The starting design is an antibody Fv modelled against a peptidase A2 domain-containing protein from Sulfolobales.

Starting design: VH: QVQLQESGPGLVKPSETLSLTCTVSGFSISRYPLHWVRQAPGKGLEWLGVILYNGKTYYNTPFTSRLTISVDTSKNQFSLKLSSVTAADTAVYYCARFPNLLLDHWGQGTLVTVSS VL: EIVLTQSPDFQSVTPKEKVTITCRASQSADFLLHWYQQKPDQSPKLLIKHAEDLASGIPSRFSGSGSGTDFTLTINSLEAEDAATYYCQQLQGSQMTFGQGTKLEIK

Target: MSLNPSKKTLKVIKFSDFYGNLIPLLKIRFECPKLGRDKLVLGLIDTGSRYTVVNKYTANECFTEDEMRSRYVDRVIINNREYYRYSFRFSFPQLDEISWNFNAAIIEYNPYPEEIVPAVILGREDFLRNIIVCMYKSEWMTLYID

Binder residues carry H: or L: for the heavy or light chain, target residues have no prefix, and numbering is sequential along each chain. Both chains gather around Tyr19, which hydrogen-bonds to H:His35. The heavy chain also covers the loop from Tyr112 to Val117, while the light chain lies across the strands bearing Lys27, Leu40 and Leu42. All structures and binding changes here come from computational predictions, not measurements.

The first design, with the starting sequence as its baseline, is L:L32F in CDR-L1, where the leucine only grazes Ser16 and Leu42. With this mutation, the target is predicted to find the binder an essentially unchanged partner. The phenylalanine rests against Ser16, Phe18, Leu25 and Leu42, but the added contact brings no evident benefit, and leucine stays.

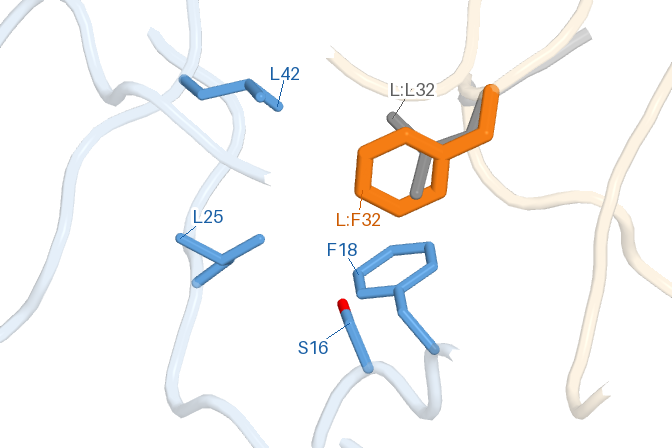
L:L32F near Ser16, Phe18, Leu25 and Leu42, with the old side chain gray, the new one orange and target residues blue. The close-ups each come from a single predicted structure, whose polar contacts are dashed; the text counts only contacts that most of the models share.

Next comes H:P99D/H:N100S/L:D30G. In CDR-H3, the proline has no steady partner and the asparagine hydrogen-bonds to the Val117 backbone; in CDR-L1, the aspartate hydrogen-bonds to Gln94. Taken together, the mutations appear to favor binding in the model, and this becomes the baseline. Both hydrogen bonds vanish, and of the new residues only serine even brushes the target, at Leu42. However, the pose shifts: H:Arg31 meets Tyr57, L:His50 meets Lys27, and L:Lys49 trades a like-charged neighbor, Lys39, for Leu40, while L:Phe31 leaves Leu26. The gain may come from this resettling, though no single mutation can be credited.

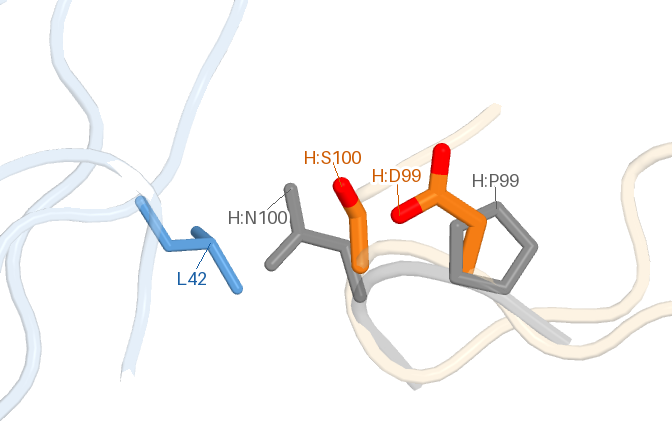
H:N100S and H:P99D with Leu42, the old binder laid onto the new pose.

L:Q92N shortens a CDR-L3 glutamine that hydrogen-bonds to the Asp17 backbone. This variant is predicted to bind far less strongly than the baseline and is dropped. Asparagine still touches Asp17 but loses the bond, probably because its amide falls one methylene short.

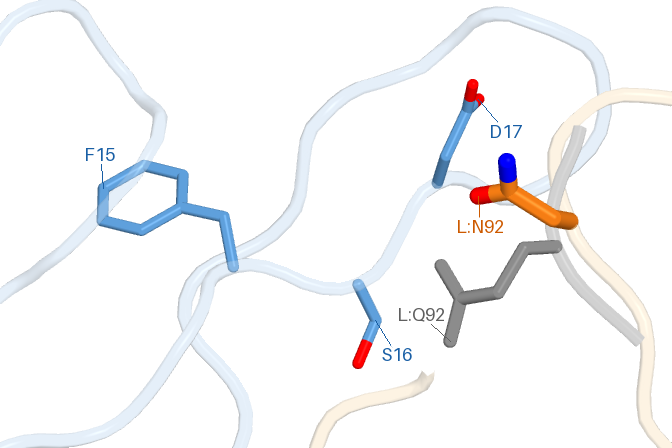
L:Q92N beside Phe15, Ser16 and Asp17.

In the same loop, L:S94N replaces a serine lying against Tyr19. The target is expected to find this binder a looser partner, so serine remains. Asparagine keeps the Tyr19 contact, while L:Lys49 loses Leu40. The larger polar group may sit less comfortably, but the contacts offer no clear explanation.

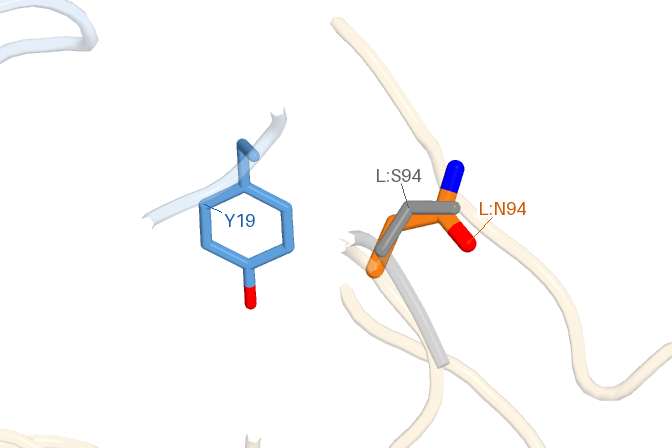
L:S94N next to Tyr19.

H:F98L/H:L101F exchanges two CDR-H3 side chains. Both originally touch Phe18, and the leucine also meets Leu42 and Ile116. As a pair, the mutations appear to favor modelled binding, and both enter the baseline. H:Leu98 keeps Phe18, and H:Phe101 nestles among Ser16, Phe18, Leu25 and Ile116. The pose shifts too: H:Tyr53 trades Tyr112 for Glu114, L:Phe31 regains Leu26, H:Arg31 leaves Tyr57 and L:Lys49 leaves Leu40. A ring at 101 plausibly fills this largely nonpolar patch better, although the two mutations' effects cannot be separated.

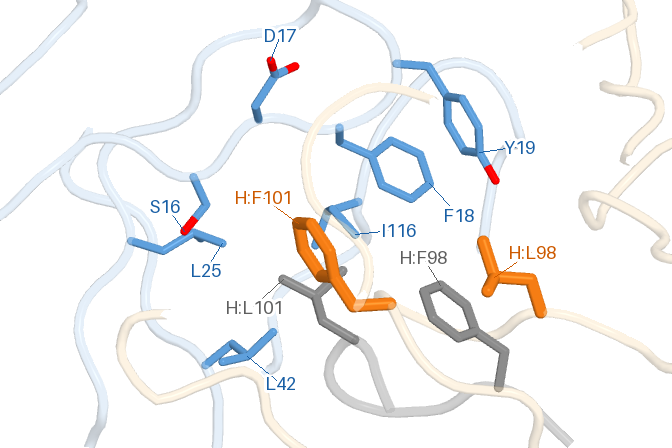
H:F98L/H:L101F among target residues including Ser16, Phe18, Tyr19, Leu25 and Ile116.

In CDR-L2, L:H50V/L:E52W replaces a histidine resting on Leu42 and a glutamate that touches Leu40 and forms a salt bridge with Lys27. In the prediction, this variant seems to bind less strongly than the baseline, and it is set aside. Valine only skims the surface, while tryptophan lies against Lys27, Leu40 and Pro93. The new bulk probably fails to repay the lost charge pair, the lost histidine packing, or both.

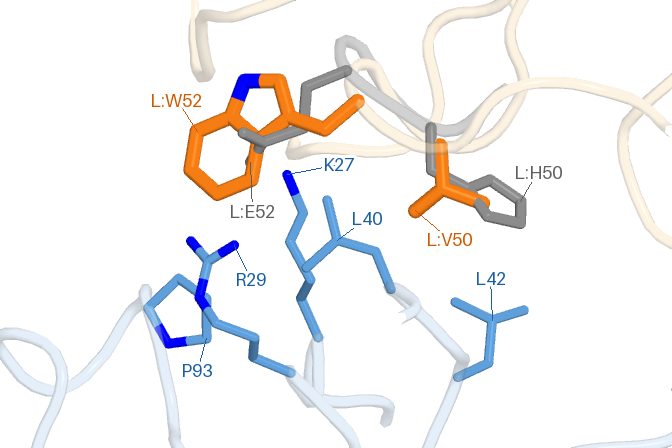
L:H50V/L:E52W with Lys27, Arg29, Leu40, Leu42 and Pro93.

H:Y53P/H:G55E/H:S100I spans two loops. In CDR-H2, the tyrosine leans on Pro113 and Glu114 and the glycine has no lasting contact; the CDR-H3 serine lightly touches Leu42, Ile116 and Val117. The target should find this a similar partner, by the prediction, so the baseline stands. Isoleucine packs against Leu42, Tyr112 and Ile116, with a backbone hydrogen bond to Tyr112. Proline merely grazes Tyr112, and glutamate finds no partner. Gains at 100 may offset losses at 53.

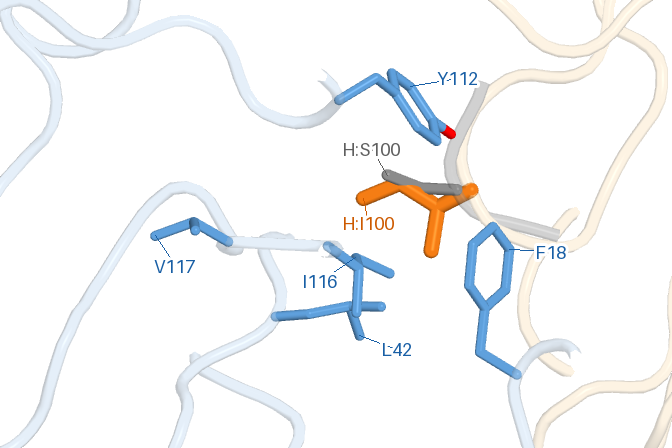
H:S100I with Phe18, Leu42, Tyr112, Ile116 and Val117.

L:D53E lengthens a CDR-L2 aspartate that, in the current pose, rests against Leu40. Taken on its own, it appears to favor predicted binding and is carried forward. Glutamate forms salt bridges with Arg37 and Lys39, lies along Lys39 and Leu40, and hydrogen-bonds to the Leu40 backbone. Because the charge is unchanged, the likely reason is reach: an extra methylene delivers the carboxylate to these partners.

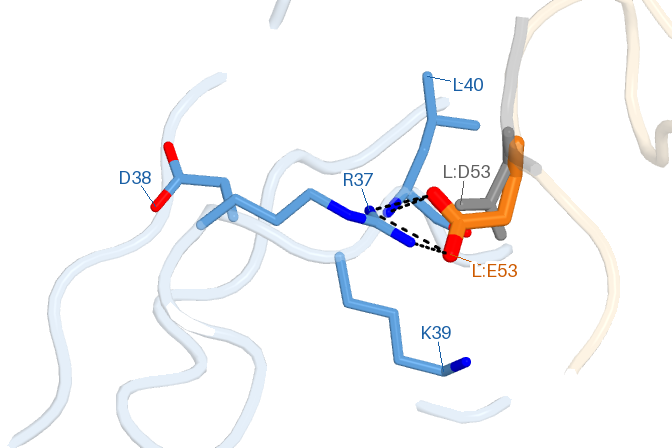
L:D53E beside Arg37, Asp38, Lys39 and Leu40.

H:S30R/H:F101Y alters a CDR-H1 serine that brushes Pro113 and the phenylalanine seated among Ser16, Phe18, Leu25 and Ile116. The variant is computed to bind less strongly than the baseline and is not kept. Arginine makes no steady contact, and tyrosine trades Ser16 for Asp17. Elsewhere, packing is lost between H:Ser100 and Ile116 and between L:Glu53 and Lys39. A hydroxyl may be unwelcome in the nonpolar patch, though the arginine could also contribute.

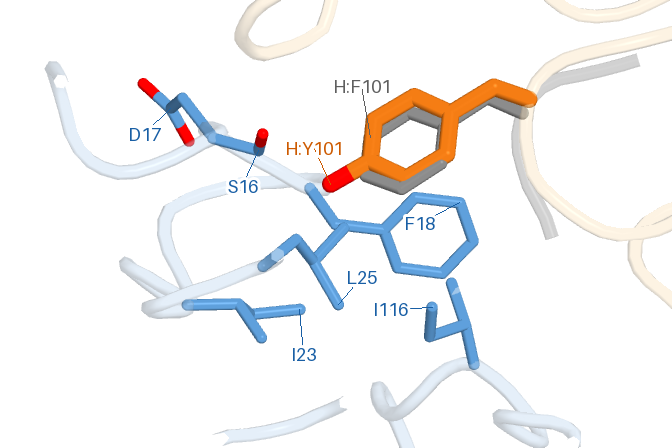
H:F101Y among Ser16, Asp17, Phe18, Ile23, Leu25 and Ile116.

In H:Y53P/H:Y58F/H:S100L, the original CDR-H2 tyrosines touch Pro113 and Glu114 (H:Tyr53) and Tyr19 (H:Tyr58), while the serine now contacts Ile116 and hydrogen-bonds to the Val117 backbone. With these mutations built in, the target is predicted to find a looser partner, and the baseline holds. Proline scarcely reaches Pro113, and phenylalanine keeps Tyr19. Leucine meets Leu42 and Ile116 and bonds to Tyr112 through its backbone, but the Val117 bond is gone. Losing that bond or the ring at 53 may outweigh the new packing.

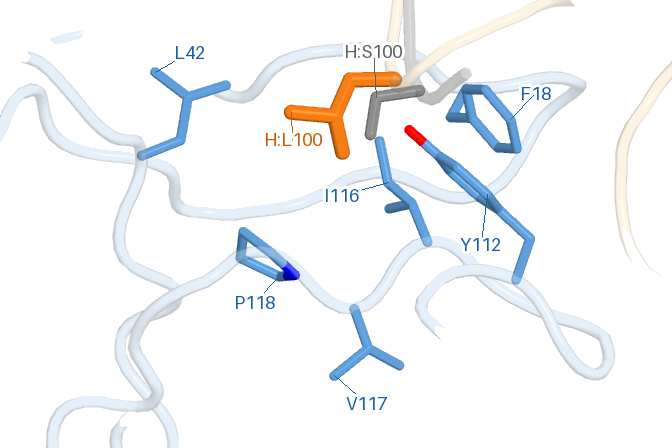
H:S100L with Phe18, Leu42, Tyr112, Ile116, Val117 and Pro118.

H:N54R replaces a CDR-H2 asparagine that hydrogen-bonds to Glu114. By itself, it appears binding-neutral in the model, so asparagine stays. Arginine makes a salt bridge with the same glutamate, an attraction perhaps cancelled by the cost of desolvating and ordering a long side chain.

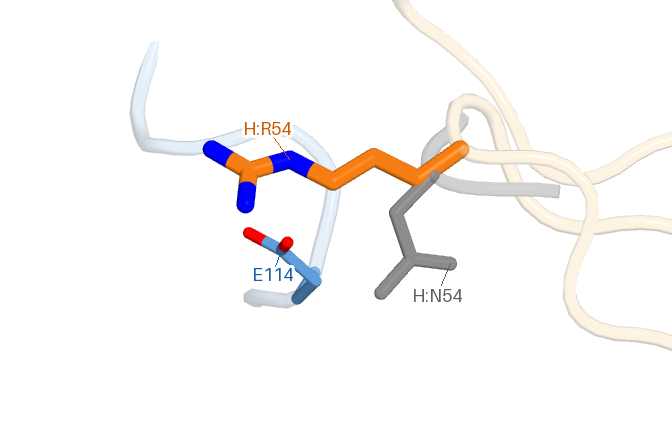
H:N54R beside Glu114.

L:E53Y removes the glutamate that engages Arg37, Lys39 and Leu40. This variant is expected to bind less strongly than the baseline and is discarded. Tyrosine lies against Lys27, Arg29 and Leu40 and hydrogen-bonds to Arg29, while several heavy-chain contacts change or disappear. A neutral ring apparently cannot replace the salt bridges.

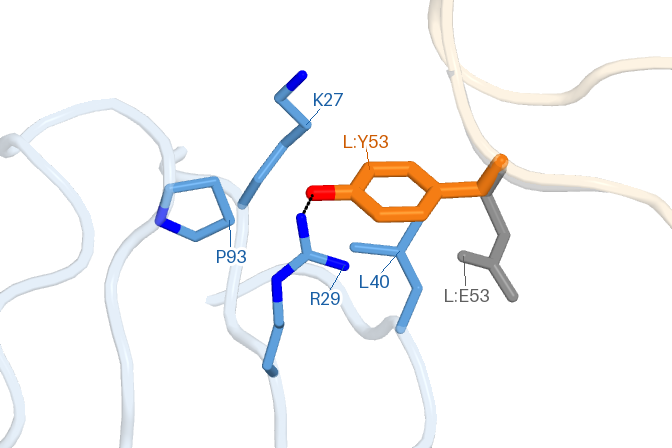
L:E53Y with Lys27, Arg29, Leu40 and Pro93, the old binder laid onto the new pose.

H:R31Y/L:F31L changes the first CDR of each chain. The arginine touches Asn110 and hydrogen-bonds to its backbone; the phenylalanine spreads over Leu25, Leu26, Lys27, Leu42 and Gln94. The target is predicted to find this a far looser partner, and neither mutation is kept. Tyrosine only grazes Pro111 and Pro113, leucine misses Leu42, and H:Ser100 slips off Ile116. Either the lost hydrogen bond or the reduced packing could be responsible.

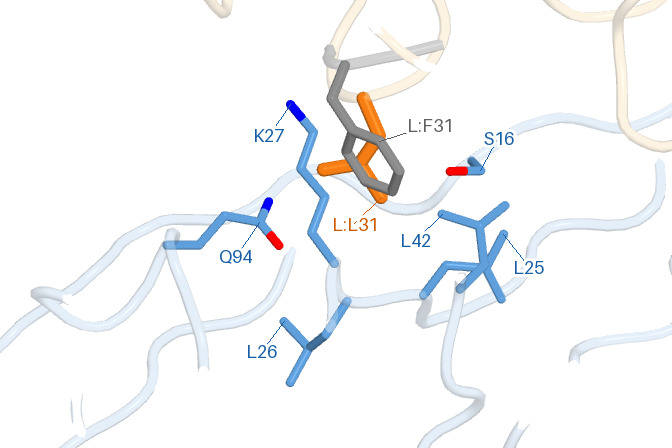
L:F31L with Ser16, Leu25, Leu26, Lys27, Leu42 and Gln94.

L:S94V revisits the serine beside Tyr19. As modelled, the variant seems to bind about as strongly as the baseline, which is retained. Valine also rests on Tyr19, suggesting that this position accepts a compact nonpolar group more readily than asparagine's amide.

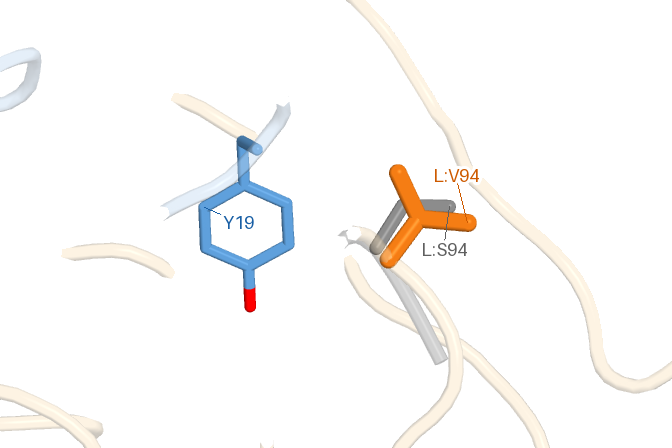
L:S94V next to Tyr19.

The best design overall carries H:F98L/H:P99D/H:N100S/H:L101F/L:D30G/L:D53E. It is predicted to bind far better than the starting design, with a confidently modelled interface.

Final design: VH: QVQLQESGPGLVKPSETLSLTCTVSGFSISRYPLHWVRQAPGKGLEWLGVILYNGKTYYNTPFTSRLTISVDTSKNQFSLKLSSVTAADTAVYYCARLDSFLLDHWGQGTLVTVSS VL: EIVLTQSPDFQSVTPKEKVTITCRASQSAGFLLHWYQQKPDQSPKLLIKHAEELASGIPSRFSGSGSGTDFTLTINSLEAEDAATYYCQQLQGSQMTFGQGTKLEIK

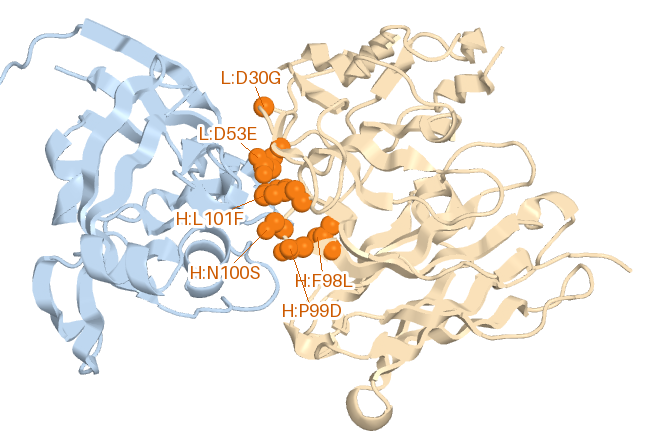
The whole final complex, with the target pale blue, the binder pale orange and side chains that differ from the start as orange spheres.

The predictions favor a binder that encloses the target's Phe18 and Tyr19, with nonpolar side chains at H:Leu98, H:Phe101 and L:Leu91, a hydrogen bond from H:His35, and a compact serine or valine at L:94. They favor backbone recognition around Asp17, through L:Gly93 and a full-length glutamine at L:92. The preferred design also lays L:Phe31 across the target's strands and holds the loop from Asn110 to Val117 with H:Arg31, H:Tyr53 and H:Ser100. Opposite the basic Lys27, Arg29, Arg37 and Lys39, it presents glutamates at L:52 and L:53, where the latter needs length as well as charge.

The predictions argue against shortening L:Gln92, placing asparagine at L:94 and trading L:Glu53 for tyrosine. Tyrosine at H:101 and replacements of L:Glu52, L:Phe31 or H:Arg31 also deserve caution, although each was tested only alongside another mutation. Extra contact alone does not reliably improve predicted binding to this target.